Changing a minibinder against a RelE/ParE family toxin

The target is a bacterial type II toxin-antitoxin system toxin of the RelE/ParE family.

Target sequence: MRRVFKTRTFTRSMKKAGLTDAALCAAVEEMHQGLVDADLGGDVVKKRVALPGQGKRGGARTIVATKMAGRWFFLYGFSKNERSNIDKDELRVLQEVARELLGFDDRQLAIALAAGEIVEICDGDDKA

Starting binder sequence: MKKKKRIIRIKKTKKGRLRIAILGDENGNAEAVRLIMDLGDDEDEEEFEKRLKKLEEVIEKLQ

Here is the predicted structure of the unmutated complex.
């Protein structure tokens, strides 16, 4: 069973980009099949996601925490027009976030959801 | 007796674009939930305090 989440940081970083949950869910399906744009280490990958009316080349770059298994966390995003990549300092912070989130047990995950620090998406999968 | 000694570690990048807060007990033990809270790039101290309060309330109810 696949579970997909967005952090508040991701939501804020992409708020004006018009990124849809459907596009994120499609990106997770691709990543599950091994299609990532870069493995950044520390269970963090980079994935391009198309924005409305644009191809992946002009769209969003997303930073995702995952062990390529049941849980996927979108941590941060940016457009190519905003910046070309994250720096090493930002990567280290995101890798620390990834370690914490991927280590959550079900109680910790429920707390984060109830507090609004993460939001679950794609929970319809094939239409529940 | 509860939540008197929570530990909040804040890490931020040099440009301030990413900030995280990790909440745990005073020793960082598994009894406390370690949550990642971003602070955003704007100075919204009031919003941060509200998020911390909400998180503490949720932890209390789910312990």
């Amino acid at each position: 069973m696949r579970r997909v989440f967005k952090t508040r940081t991701f939501t804020r970083s992409m708020k004006k980009a018009g990124l849809t949950d459907a596009a994120l869910c499609a990106a997770v399906e691709e990543m599950h099949q091994g299609l990532v744009d870069a493995d950044l280490g520390g269970d963090v990958v980079k994935k391009r996601v198309a924005l409305p009316g644009q191809g992946k080349r002009g769209g969003a770059r997303t930073i995702v925490a995952t062990k390529m298994a049941g849980r996927w966390f979108f941590l941060y995003g940016f457009s190519k027009n905003e910046r070309s990549n994250i720096d090493k300092d930002e990567l280290r912070v995101l890798q620390e976030v990834a370690r914490e989130l991927l280590g959550f047990d079900d109680r910790q995950l429920a707390i984060a959801l109830a507090a609004g620090e993460i939001v679950e998406i794609c929970d319809g999968d094939d239409k529940a | 007796m509860k939540k008197k000694k929570r530990i909040i570690r804040i890490k931020k990048t040099k440009k301030g674009r990413l900030r995280i807060a990790i909440l745990g007990d005073e020793n960082g033990n598994a009894e406390a939930v370690r949550l990642i809270m971003d602070l955003g790039d704007d100075e919204d101290e009031e919003e941060f305090e509200k998020r911390l309060k909400k998180l503490e309330e949720v932890i209390e109810k789910l312990q």

All structures and binding effects here are computed, not measured.

The first design changes the binder by R17Q, L18K and I20V. Loop residue R17 forms a salt bridge with target E90, while on the second strand L18 rests against target Y76, E90 and L94, and I20 against V93 and V97. Applied to the starting binder, the trio is predicted to disfavor binding. No reliable pose emerges, so contacts cannot apportion the blame, and the start remains the running best.

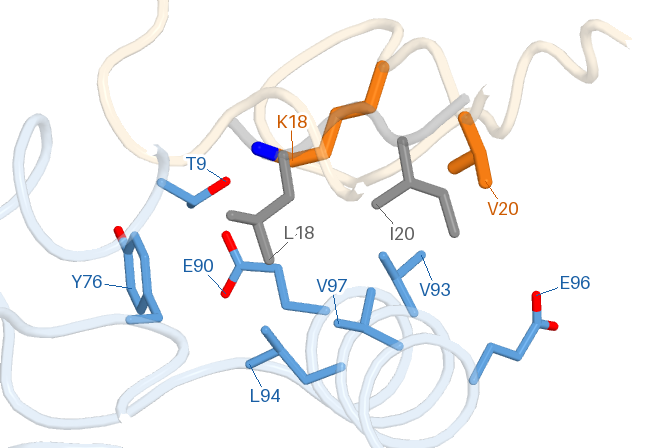
L18K and I20V laid onto the starting pose near target Y76, V93, L94 and V97, with old side chains gray, new ones orange and target residues blue. In every panel, a dashed line is a polar contact in that particular model; the text goes by what most predictions agree on, which may be fewer bonds.

Next come R34L and Q63E. On the third strand, R34 grazes target E100, F104 and Q108; terminal Q63 has no lasting contact. According to the structural model, the pair increases binding. L34 lies against target E117, E63 brushes target R107, and binder E31 gains a salt bridge with R107. Binder V33 also acquires new neighbors, suggesting that the strand settles into a better fit. Both changes are kept.

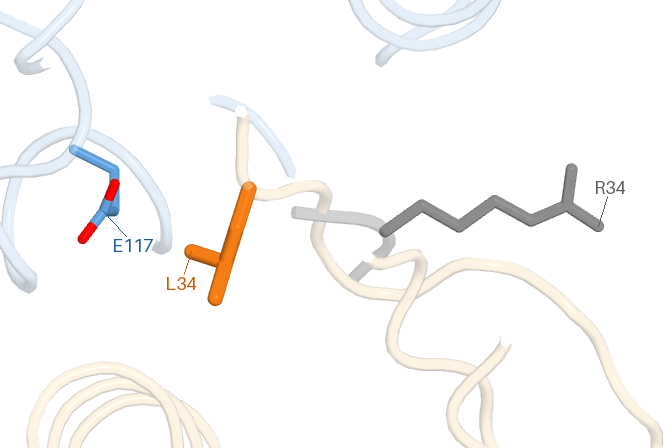
R34L beside target E117, with the old binder laid onto the new pose.

The next design combines T13S, E31V and V33I. Loop residue T13 touches target D89, E90 and V93, E31 pairs with R107, and V33 sits against target V97, E100, L101 and F104. The predicted outcome is a less stable complex. I33 keeps the same neighbors, but S13 loses V93 and V31 gives up the salt bridge, a plausible cost. The design is dropped.

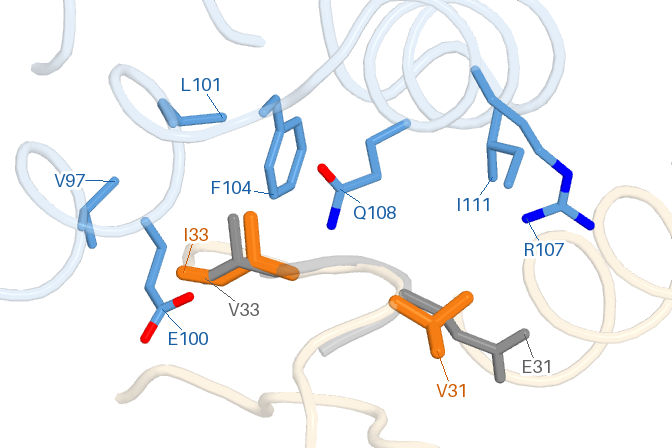
V33I and E31V near target V97, L101, F104 and R107.

I59N alters a residue of the binder's helix that packs against target I111. When it is introduced into the running best, predicted binding declines. N59 still meets I111 and adds a hydrogen bond to target R107, but binder I22 loses target E100. A polar amide is probably a poor partner for isoleucine, even with the extra bond. I59 stays.

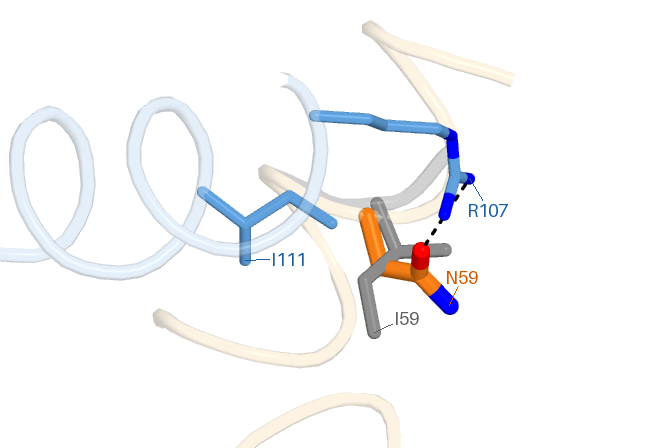
I59N with target R107 and I111.

L18K now appears alone, replacing the leucine that contacts target Y76, E90 and L94. Applied to the running best, it disfavors binding in the model. K18 finds no stable partner, and new contacts elsewhere do not compensate. This largely hydrophobic patch seems unable to accommodate a charged side chain, so L18 stays.

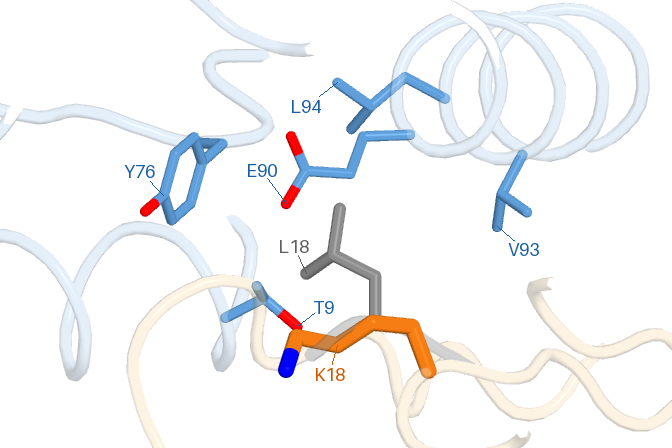
L18K near target Y76, E90 and L94.

I20M and L62G follow. I20 lies along target V93, E96 and V97, and helix residue L62 covers target A110 and I111. According to the structural model, the pair leaves binding about the same. M20 keeps all three neighbors, while G62, lacking a side chain, loses both. Either both changes matter little or they offset each other. Neither is kept.

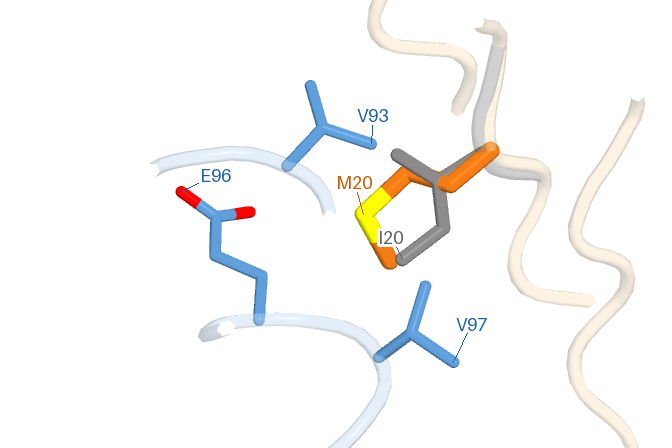
I20M against target V93, E96 and V97.

M37E changes a third-strand residue that touches target S13 and Y76. Its computed effect is to stabilize the complex. E37 still packs against Y76 and now hydrogen-bonds to it. A carboxylate can accept a bond from the tyrosine hydroxyl far better than methionine can, which likely explains the gain. E37 joins the running best.

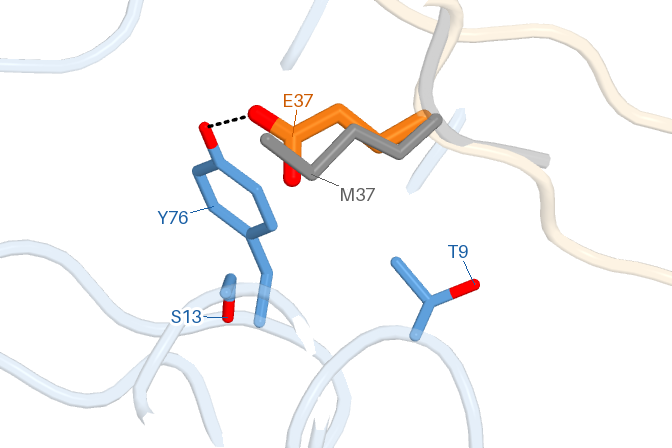
M37E near target T9, S13 and Y76.

Another design makes E31V, L35V and V58A. E31 pairs with target R107. Strand residue L35 makes a backbone hydrogen bond to target T9 and packs against T9, L75, L94 and V97, while helix residue V58 touches target I111, A114 and A115. With these introduced, predicted binding declines. A58 keeps its neighbors, but the salt bridge goes, and the shorter V35 no longer reaches L75 or L94. Either loss could be responsible, and the design is set aside.

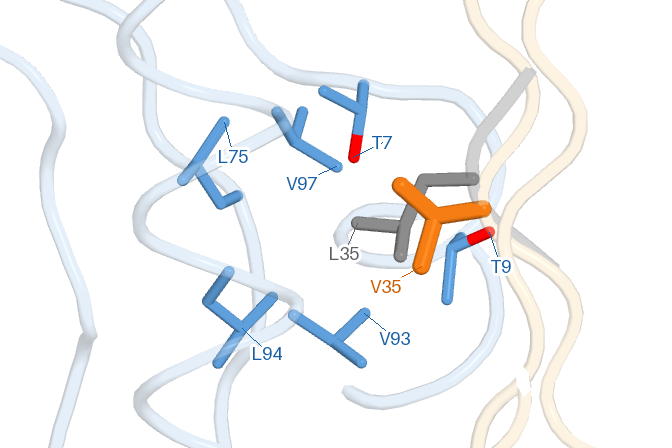
L35V among target T9, L75, L94 and V97.

T13V and L35I replace the threonine beside target D89, E90 and V93 and that same leucine. Applied to the running best, they are predicted to disfavor binding strongly. V13 retains its neighbors, but I35 loses all the leucine's contacts and meets target E117 instead. Binder K14 and R17 also lose polar bonds to the target. Isoleucine branches closer to the backbone and may not fit here, though T13V could contribute. Both are discarded.

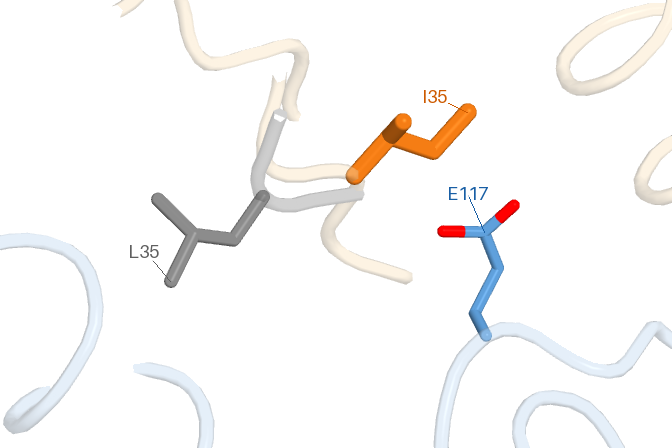
L35I and target E117, with the old binder laid onto the new pose.

Next are E37L, R51L and L62W. E37 hydrogen-bonds to target Y76, helix residue R51 pairs with target E117 close to R8 and R12, and L62 covers target A110 and I111. According to the structural model, binding decreases sharply. W62 touches more of the target, but the leucines forfeit the hydrogen bond and salt bridge, and binder E47 loses its bridge to target R8. Added bulk apparently cannot replace these polar links. None is kept.

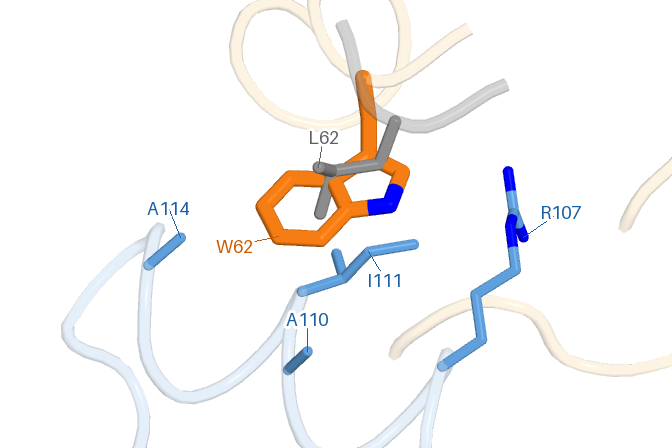
L62W near target R107, A110, I111 and A114.

T13S, I36F and V58A come together. T13 touches target D89, E90 and V93, strand residue I36 only skims target T9, and V58 meets target I111, A114 and A115. The predicted outcome is a more stable complex. S13 and A58 touch fewer residues, and F36 still only skims T9. Binder L18 gains target V93, while R17 trades its salt bridge to E90 for a backbone hydrogen bond. The contacts do not clearly explain the gain. All three carry forward.

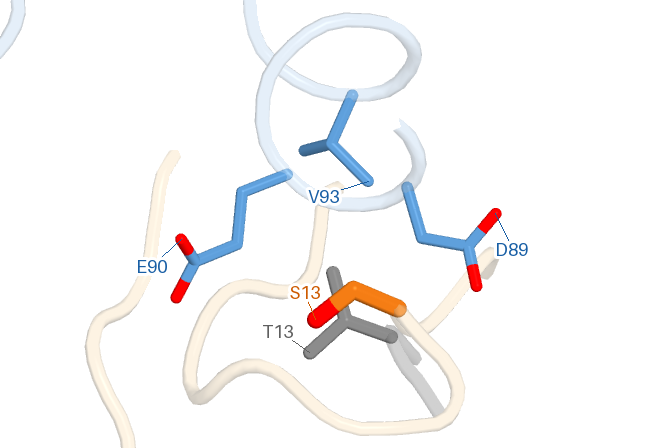
T13S beside target D89, E90 and V93.

I20M returns, now with K54R. I20 contacts target V93, E96 and V97, and helix residue K54 touches target A115. When the pair is introduced, modelled binding improves. M20 keeps the same neighbors, R54 sits near the like-charged target R8, and binder L55 gains target E117. Subtle repacking may be responsible, but neither change can be credited alone. Both enter the running best.

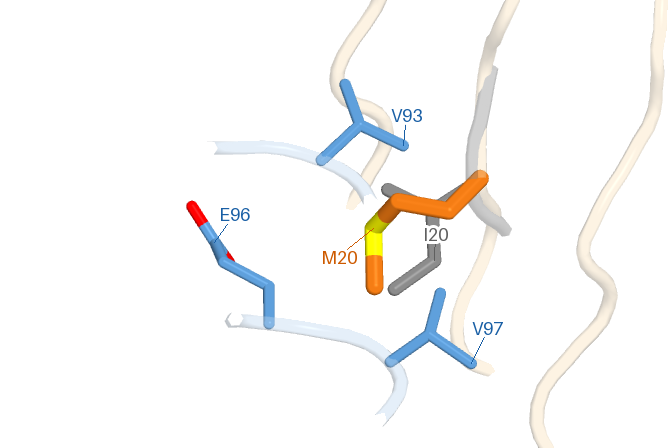
I20M alongside target V93, E96 and V97.

The next design carries K12I and L18R. First-strand K12 brushes target V93, and L18 nestles against target Y76, E90, V93 and L94. Applied to the running best, the pair strongly disfavors binding in the prediction. Neither new residue holds a contact, the pose shifts, and binder K11 loses its salt bridge to target E96. As with lysine, a charge at position 18 is the likely problem. The design is dropped.

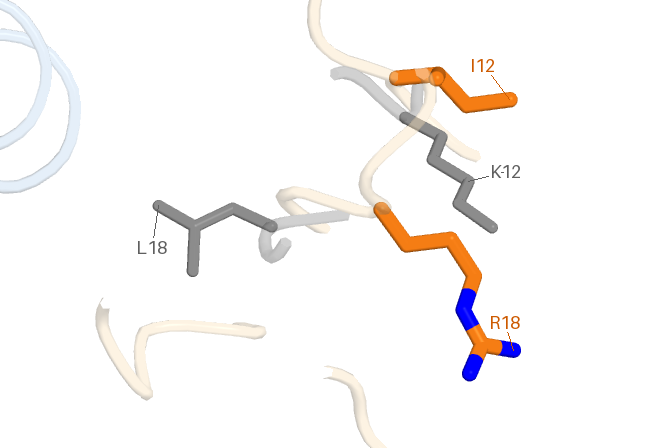
L18R and K12I, with the old binder laid onto the new pose and no target residue near enough to draw.

L18V, E31K and V33I replace that leucine, the glutamate paired with target R107, and the valine against target V97, E100, L101 and F104. According to the structural model, binding decreases greatly. V18 and I33 keep their neighbors, though they may fit less snugly. K31 loses the salt bridge and puts a positive charge where R107 had an acidic partner, probably the clearest cost. The running best stands.

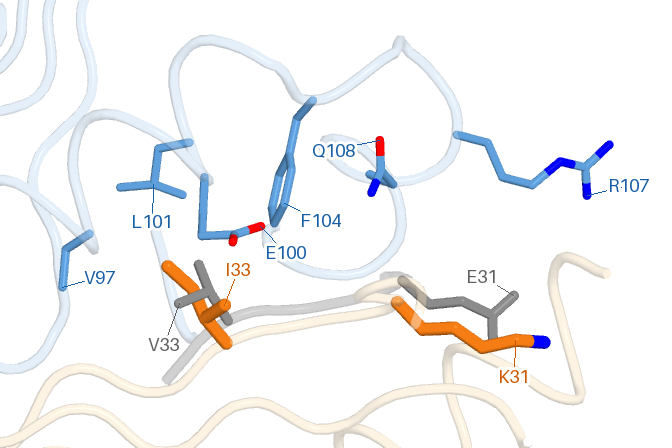
V33I and E31K near target V97, L101, F104 and R107.

R17T and L34H alter the arginine with a backbone hydrogen bond to target E90 and the leucine against target E117. The computed outcome is a much less stable complex. T17 only grazes E90, while H34 keeps E117 and adds a hydrogen bond to it. Weaker anchoring of the loop may outweigh that bond, although histidine could itself fit poorly. Neither is kept.

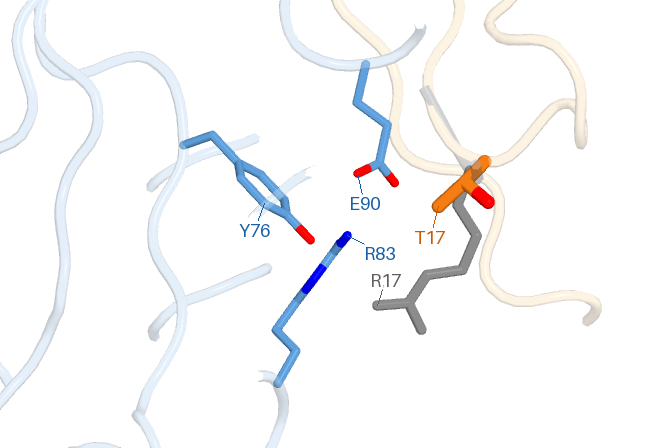
R17T near target Y76, R83 and E90.

A30V enlarges a loop residue whose backbone hydrogen-bonds to target Q108. When it is introduced into the running best, predicted binding declines. The bond survives, so the contacts leave the result unexplained. A30 stays.

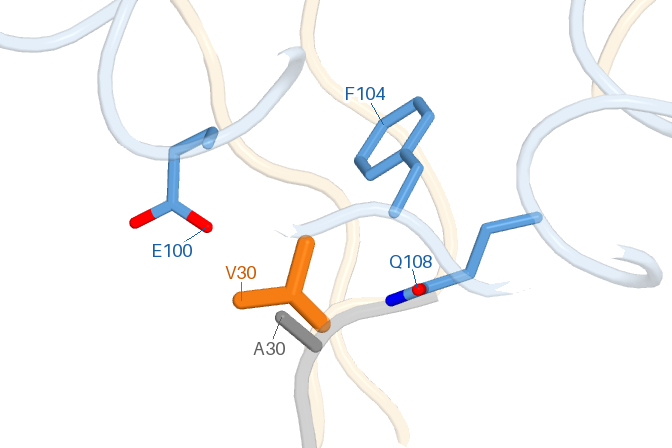
A30V near target E100, F104 and Q108.

The overall best design carries T13S, I20M, R34L, I36F, M37E, K54R, V58A and Q63E. It is predicted to bind far better than the start, with a confidently modelled interface.

Final binder sequence: MKKKKRIIRIKKSKKGRLRMAILGDENGNAEAVLLFEDLGDDEDEEEFEKRLKRLEEAIEKLE

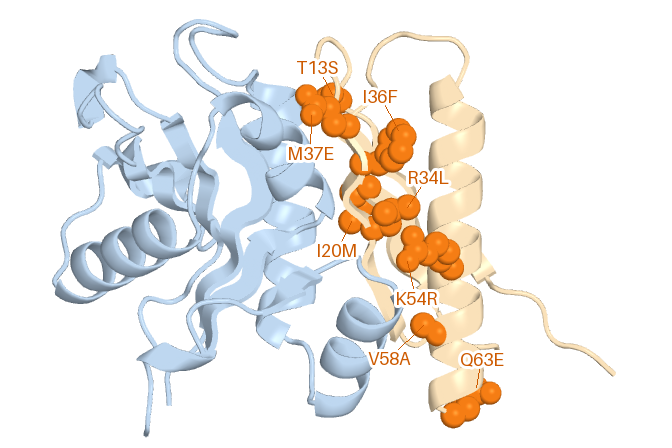
The final complex, with the target pale blue, the binder pale orange and side chains that differ from the start as orange spheres.

The predictions favor hydrophobic binder side chains along target residues 93 to 104: leucine at 18 and 35, methionine or isoleucine at 20, and valine at 33. On the binder's helix, they favor isoleucine at 59 against target I111. Around this core they favor matched polar partners, most clearly binder E37 for target Y76. Evidence from combined changes also supports E31 for target R107, R17 for target E90, and R51 with L34 for target E117.

The predictions argue against positive charge at binder position 18, asparagine at 59 and valine at 30, and less directly against valine or isoleucine at 35 and losing the acid at 31. An extra hydrogen bond or a larger contact area does not by itself ensure better predicted binding.